User: The target is a DUF1573 domain-containing protein from Eubacteriales, possibly just one domain of it: MDLCKKTIGKIGLVLEKTDSYSSDDTETTVFCLYITNYSEKRITGKIILRTVPPVAILPGDDIMMSVKPEGTISMEFKAVKPVDSETPGLLVIIQPDEGNEITARFEKE

The starting antibody Fv is: VH: EVQLQQSGAELVKPGASVKLSCTSSGFSLIYASIQWVKQRPEEGLEWIGRIIPLLGMLKYDPKFQGKATITVDTSSNTAYLQLNSLTSEDTALYYCTRIDILTRVRNDYWGQGTLVTVSA VL: DIQMTQSPASLSASVGETVTITCRASGNINKKLSWFQQKQGKSPQLLVYSASNLADGVPSRFSGSGSGTQYSLKINSLQPEDFGTYYCQHDYTSLRTFGGGTKLEIK

Folding the sequences together gives this model.
Amino acid sequence: MDLCKKTIGKIGLVLEKTDSYSSDDTETTVFCLYITNYSEKRITGKIILRTVPPVAILPGDDIMMSVKPEGTISMEFKAVKPVDSETPGLLVIIQPDEGNEITARFEKE
Amino acid sequence: EVQLQQSGAELVKPGASVKLSCTSSGFSLIYASIQWVKQRPEEGLEWIGRIIPLLGMLKYDPKFQGKATITVDTSSNTAYLQLNSLTSEDTALYYCTRIDILTRVRNDYWGQGTLVTVSA
Amino acid sequence: DIQMTQSPASLSASVGETVTITCRASGNINKKLSWFQQKQGKSPQLLVYSASNLADGVPSRFSGSGSGTQYSLKINSLQPEDFGTYYCQHDYTSLRTFGGGTKLEIK
Repeated sequence: MDLCKKTIGKIGLVLEKTDSYSSDDTETTVFCLYITNYSEKRITGKIILRTVPPVAILPGDDIMMSVKPEGTISMEFKAVKPVDSETPGLLVIIQPDEGNEITARFEKE
Repeated sequence: EVQLQQSGAELVKPGASVKLSCTSSGFSLIYASIQWVKQRPEEGLEWIGRIIPLLGMLKYDPKFQGKATITVDTSSNTAYLQLNSLTSEDTALYYCTRIDILTRVRNDYWGQGTLVTVSA
Repeated sequence: DIQMTQSPASLSASVGETVTITCRASGNINKKLSWFQQKQGKSPQLLVYSASNLADGVPSRFSGSGSGTQYSLKINSLQPEDFGTYYCQHDYTSLRTFGGGTKLEIK
């Protein structure tokens, strides 16, 4: 089980790889992303998931968020690719309704 | 629950083409490996090919290259098998089957089969 | 391409017996093998995947085993509903080749 942490400003991110399996020449990797708000105000906005190189992200790559002060939310997503293609890196882009966009880069593996 | 509904039996002449359909309910085909299998009377199973719409992956057994064309219309949740230049060797029962690619546990679903009879 | 050889081609057995069907691959398929059952007049159904994993709803009297090039399907305590034809299939390459089948008849 692989787990990566990043803190950017008042936002904590934890990315956990919870599963990986192959089926019919495809590889699926299951992630759980935790977002913690260390500020004193509720943070609302959008989370955008991108991979480099691009792969399918399910159920979607644009997710609305609302996180209480000192609160944590989590979301599960899957990255799906052909077994013979390059393992991607992940970008987590947070677009708060108020404030600057934040990008966190998670290296492959 | 009915998962895959195949089109009805076909009686066709040599040299013609036919297009068979396989409609999924209760599961979107974009998240599947959709495969076609041929079974001639009193014979075994032959794998024709597969499409994975999510990733745009398409593969045919070499024996069916040029004979068969597999497509999917995701808006109607329907897979198709087109067979060209029909001969008596194409008289067979044709199955569609799907494998969910998004789970570790394998789940296969099979259509009821479509009989194609090629007769002069 | 990997060839799949099933044996025996046909088999007769009585209710309550234990039978074993084998499948040989022409090269290592690293347990990428499935077993299917086809009853008379019905669509095939998955019994075993990845050599030894029982598909959902399959009775525990079925078991799969093997590695490398040699694989087996075992049916303990044969029941009347078990007669039909059994196929192996590999998924090791980008192709999905079936074995020739084993017809199981109940005495």

How does it sit?

Reply: VH L54 and L55 cover a largely hydrophobic patch around target A56, L58 and V80. The target's acidic loop, D24 and D25, pairs with VH R50 and VL R96, while VH R104 reaches target D19. Numbering is sequential along each chain, and binder residues carry VH or VL. None of these binders has been made or tested; structures and outcomes alike are computed.

User: VH R50 forms salt bridges with target D24 and D25, and VH R104 touches D19, S20 and Y21. Would VH R50K+R104K be a stronger or weaker candidate?

Reply: Neither; it is predicted to be about equivalent, so the parent sequence stays. The lysines keep the salt bridges, though VH K104 loses the hydrogen bond to the target S20 backbone. Preserving the charge probably suffices here.

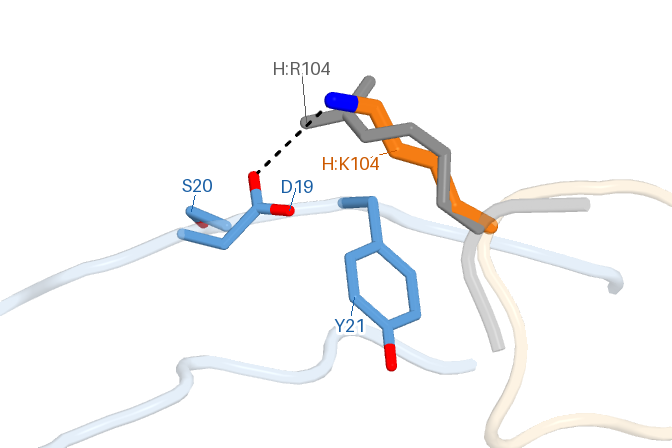
VH R104K beside target D19, S20 and Y21, with the old side chain gray, the new one orange and target residues blue. Throughout, dashed lines are the polar contacts of just the one model drawn; the text counts only contacts that most of the models share.

User: VH D100 grazes target S23, and VL T93 grazes D25. What does VH D100E + VL T93Q do to the strength of the complex?

Reply: Strengthens it, in the prediction, and this becomes the parent sequence. VH E100 makes a backbone hydrogen bond to target S23, while VL Q93 has no lasting contact. VH L102 gains packing on target V80, although VL D91 now lies near the like-charged D24. A subtle loop shift may explain the gain.

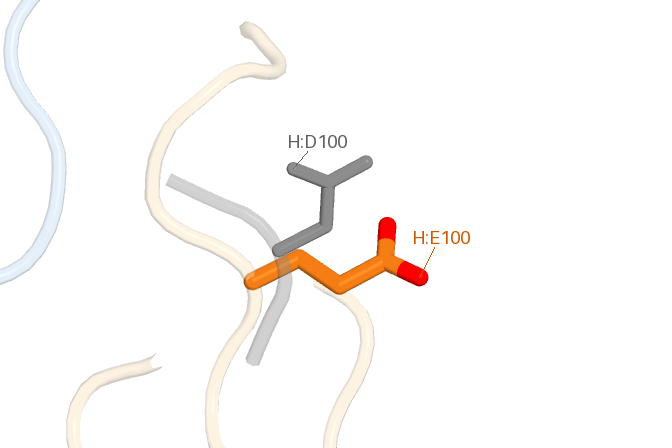
VH D100E, with no target residue near enough to draw.

User: VH M57 rests against target D25 and P82, and VH I101 only brushes Y21, S23, T26 and T28. Verdict on VH M57Y+I101F?

Reply: Predicted to be highly detrimental. VH F101 meets target T26, but VH Y57 loses P82, VH I52 leaves T26, and the S23 hydrogen bond goes. The rings may be too bulky.

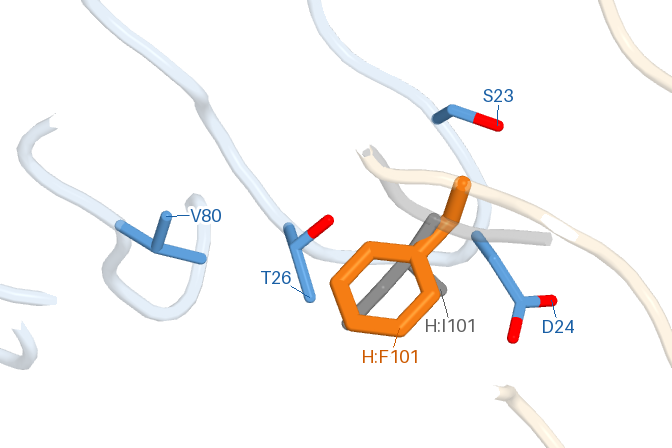
VH I101F with target S23, D24, T26 and V80.

User: VH Y31 lies against target L58, VH S33 hydrogen-bonds to D24, and VH I101 makes those glancing contacts. What does VH Y31K+S33T+I101F do to affinity?

Reply: Reduces predicted affinity sharply. VH T33 keeps target D24, but VH K31 abandons L58 and VH Q35 loses its bond to D24. VH F101 again meets T26 while the S23 bond disappears, making it a suspect, though it is never tried alone.

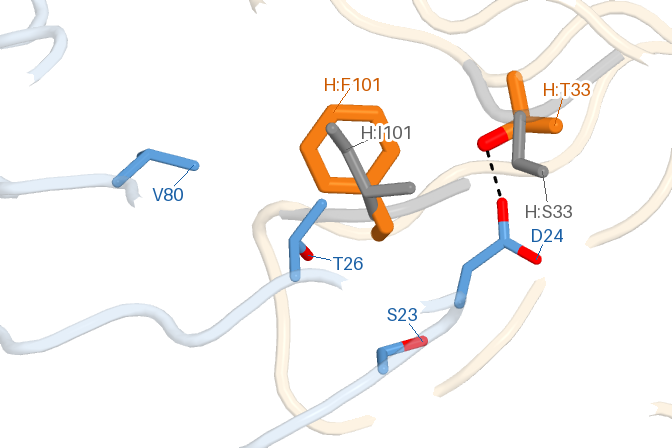
VH I101F+S33T with target S23, D24, T26 and V80.

User: VH S33 bonds to target D24, and VL R96 pairs with D24 and D25. Does the binder bind better with VH S33N + VL R96D?

Reply: No, it is predicted to bind far worse, and no reliable binding arrangement emerges. Placing a carboxylate where a cation faced the aspartates probably creates repulsion.

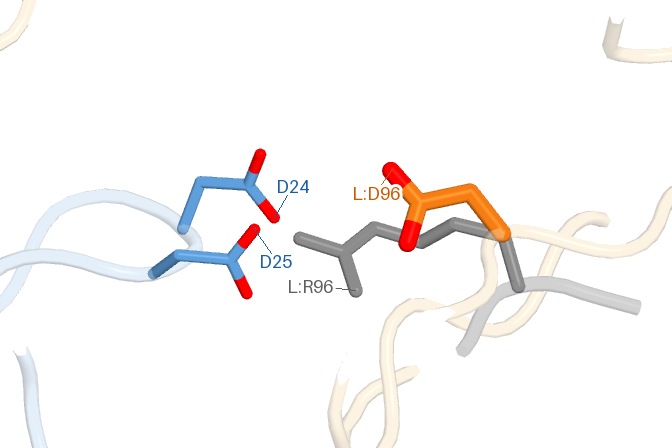
VL R96D with target D24 and D25.

User: VH Y31 contacts target L58, and VH R50 pairs with D25 in the parent sequence. Would VH Y31H+R50H be a stronger or weaker candidate?

Reply: Weaker, by prediction. VH H31 hardly reaches target L58, and VH H50 trades the salt bridge for a hydrogen bond to D24. Histidine, shorter and mostly uncharged, likely replaces arginine less well than lysine does.

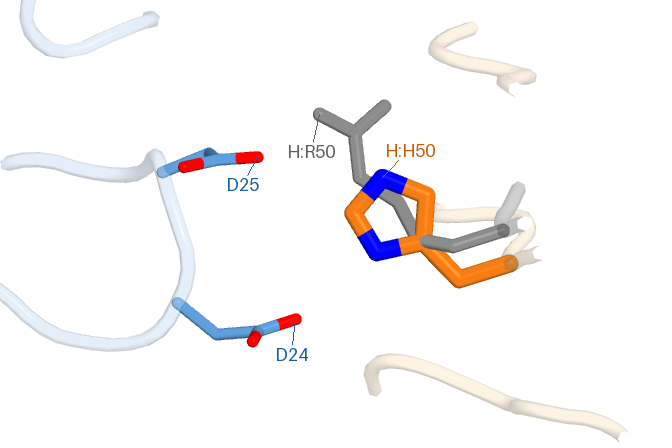
VH R50H with target D24 and D25.

User: VH I52 touches target T26, VH L54 covers A56, L58 and V80, and VH L55 covers T26, V80, K81 and P82. What does VH I52T+L54P+L55F do to the complex?

Reply: Weakens it greatly in the model. VH F55 keeps the leucine's partners and VH T52 hydrogen-bonds to target D25, but VH P54 loses hold of the hydrophobic patch. Proline may also distort the loop.

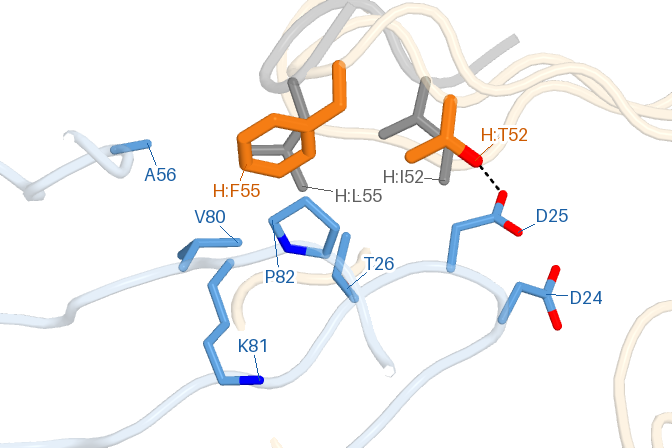
VH L55F+I52T with target D24, D25, T26, A56 and V80 to P82.

User: VH R50 pairs with target D25, VH M57 touches D25 and P82, and VH I101 skims the surface around T26. Verdict on VH R50N+M57T+I101N?

Reply: Very detrimental, as computed, with no dependable placement on the target. Removing a charge and hydrophobic bulk together may be too much, but the effects cannot be separated.

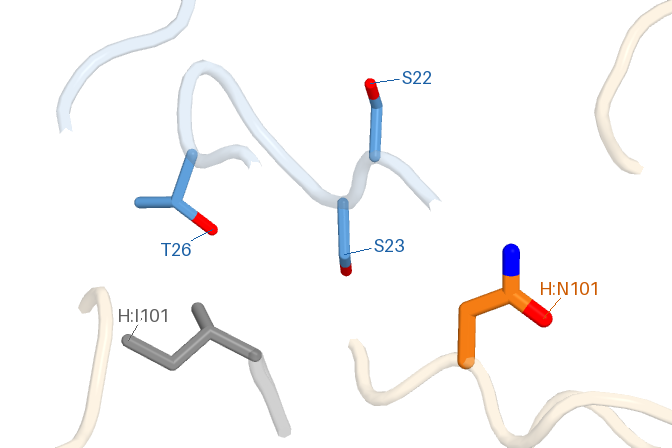
VH I101N laid onto the parent's pose, with target S22, S23 and T26.

User: VH L55 spans target T26 and V80 to P82. VH L102 contacts L58 and V80 and makes a backbone hydrogen bond to Y21. What does VH L55A+L102W do to affinity?

Reply: Lowers expected affinity drastically, leaving the binding geometry uncertain. Alanine probably leaves a gap, while tryptophan may crowd a site that fits leucine.

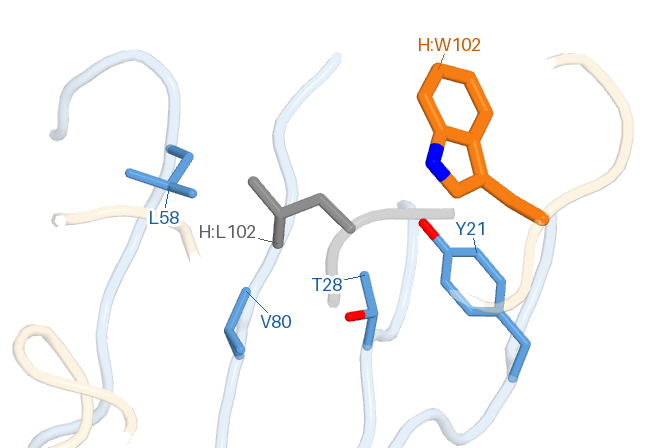
VH L102W laid onto the parent's pose, with target Y21, T28, L58 and V80.

User: VH S33 bonds to target D24, VH L54 covers the hydrophobic patch, and VH R104 engages D19, S20 and Y21. Is binding better with VH S33H+L54F+R104G?

Reply: No, far worse in the prediction, which finds no convincing complex. Glycine cannot form the salt bridge to target D19, and the larger rings may clash.

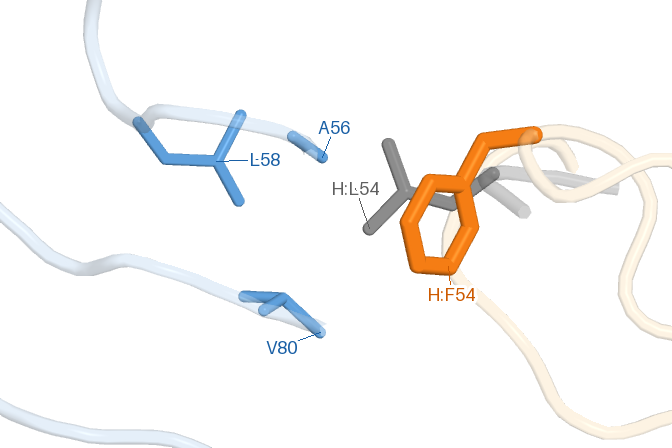
VH L54F laid onto the parent's pose, with target A56, L58 and V80.

User: VH L54 touches target A56, L58 and V80, and VL R96 pairs with D24 and D25. Would VH L54I + VL R96K be a stronger or weaker candidate?

Reply: Weaker, the prediction suggests. VH I54 retains only target A56, and VL K96 only D24. New hydrogen bonds elsewhere do not compensate. Isoleucine branches nearer the backbone, which may spoil the fit.

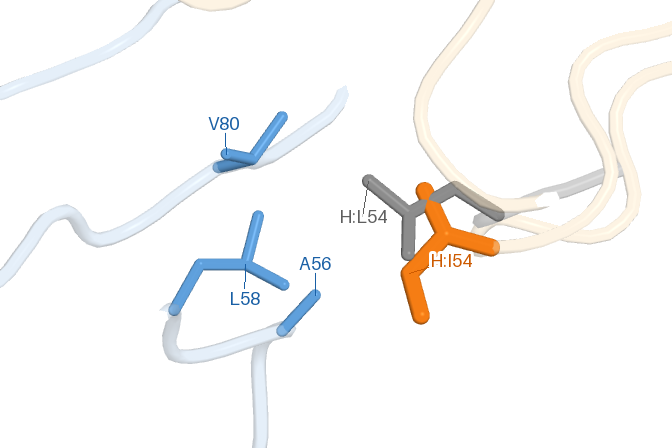
VH L54I with target A56, L58 and V80.

User: VL D91 sits near target D24, while VL R96 pairs with D24 and D25. What does VL D91T+R96K do to the complex?

Reply: Strengthens the modelled complex, and both substitutions enter the parent sequence. VL T91 hydrogen-bonds to and nestles against target D24, and VL K96 pairs with D25. VH R106 gains a salt bridge to D24 as VH S33 and Q35 release it. Replacing a repelling acid with a hydroxyl is the likely benefit.

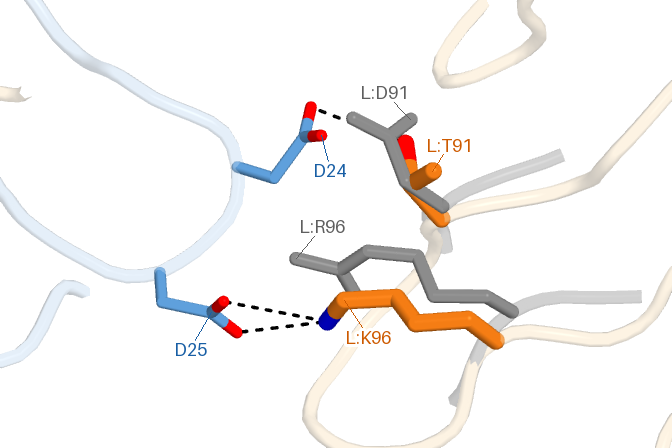
VL R96K+D91T with target D24 and D25.

User: VH I101 still just skims the target, and VH R106 now pairs with target D24. Verdict on VH I101V+R106S?

Reply: Strongly detrimental, by prediction. VH V101 gains packing and a backbone hydrogen bond at target T26, but VH L55 loses T26, and VH S106 scarcely reaches D24. The missing salt bridge probably outweighs the gains.

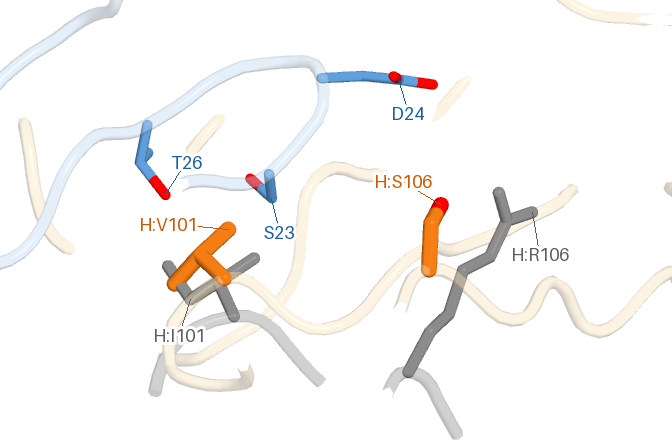
VH I101V+R106S with target S23, D24 and T26.

User: VH E100 now has no persistent contact, and VL T91 bonds to target D24. What does VH E100D + VL T91D do to affinity?

Reply: Reduces predicted affinity. The restored aspartates only graze the target, VH D100 at S23 and VL D91 at D25. VH S33 regains D24, but the VH R106 salt bridge disappears, supporting the idea that VL 91 is better left uncharged.

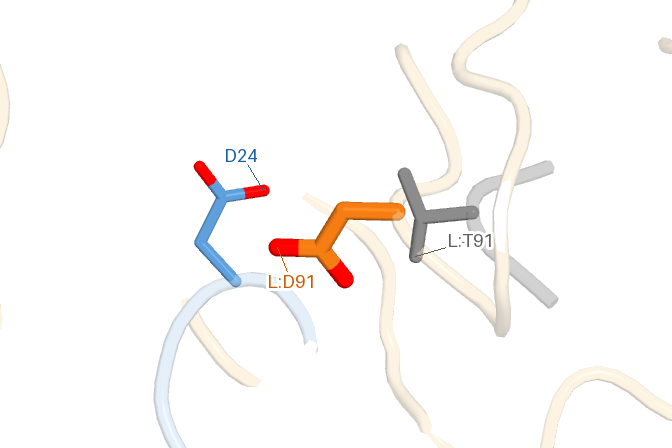
VL T91D with target D24.

User: VH S33 and VL S94 brush target D25, and VH L55 touches T26, V80 and K81. Is binding better with VH S33G+L55I + VL S94G?

Reply: No, it is expected to be worse. VH I55 keeps target V80 and gains P82 but loses T26 and K81, and VH L102 leaves V80. The glycines touch little and may loosen their loops.

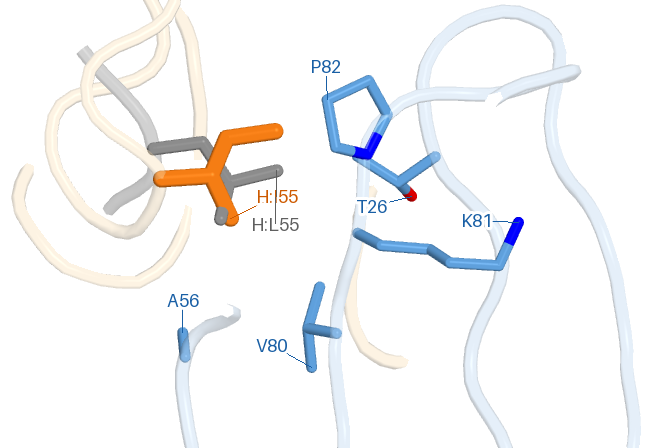
VH L55I with target T26, A56, V80, K81 and P82.

User: VH E100 and D108 have no stable target contacts, and VL S94 brushes target D25. Would VH E100Q+D108E + VL S94P be a stronger or weaker candidate?

Reply: Stronger, as predicted, so all three are kept. VH Q100 grazes target S23, VL P94 still brushes D25, VH E108 stays clear, and VH I52 shifts from D25 to T26. These contacts do not explain the gain; less negative charge or a stiffer loop might.

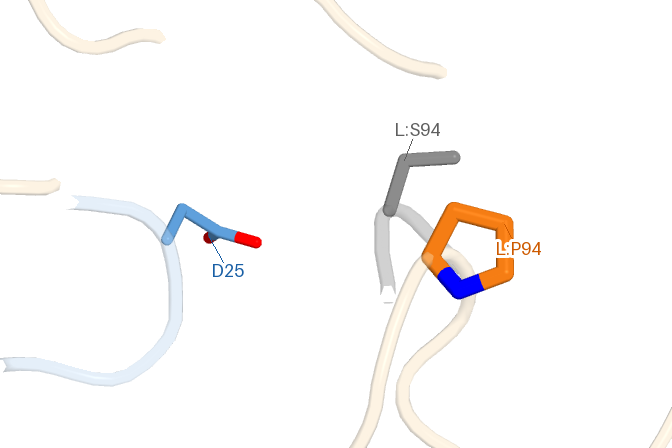
VL S94P with target D25.

User: Which design is best overall?

Reply: This last one, carrying VH D100Q+D108E and VL D91T+T93Q+S94P+R96K. It is predicted to bind far better than the start, with a confidently modelled interface.

Its sequence is: VH: EVQLQQSGAELVKPGASVKLSCTSSGFSLIYASIQWVKQRPEEGLEWIGRIIPLLGMLKYDPKFQGKATITVDTSSNTAYLQLNSLTSEDTALYYCTRIQILTRVRNEYWGQGTLVTVSA VL: DIQMTQSPASLSASVGETVTITCRASGNINKKLSWFQQKQGKSPQLLVYSASNLADGVPSRFSGSGSGTQYSLKINSLQPEDFGTYYCQHTYQPLKTFGGGTKLEIK

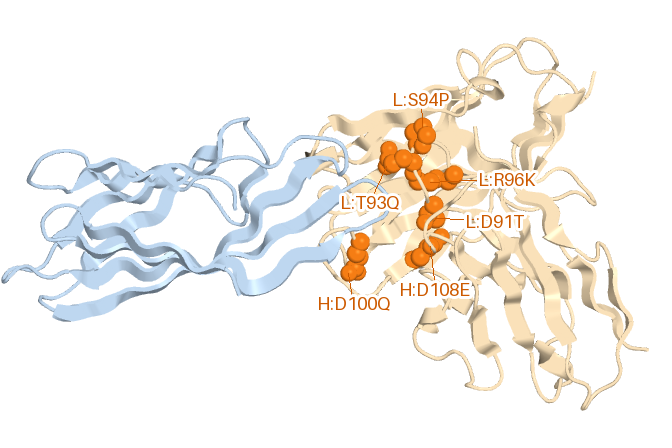
The whole final complex, with the target pale blue, the binder pale orange and side chains that differ from the start as orange spheres.

User: What does this target want from a binder?

Reply: The predictions favor positive charge facing its aspartates: VH R106 at target D24, VH R50 and VL K96 at D25, and VH R104 at D19. Lysine appears acceptable at VH 50 and 104, and a neutral hydroxyl at VL 91 suits D24. They also favor leucines at VH 54, 55 and 102 over the patch around target L58 and V80, flanked by VH Y31 and M57.

They disfavor acids at VL 91 or 96, removing those positive charges, reshaping the leucines, and phenylalanine at VH 101. Because every design combines substitutions, each single-position preference remains an inference.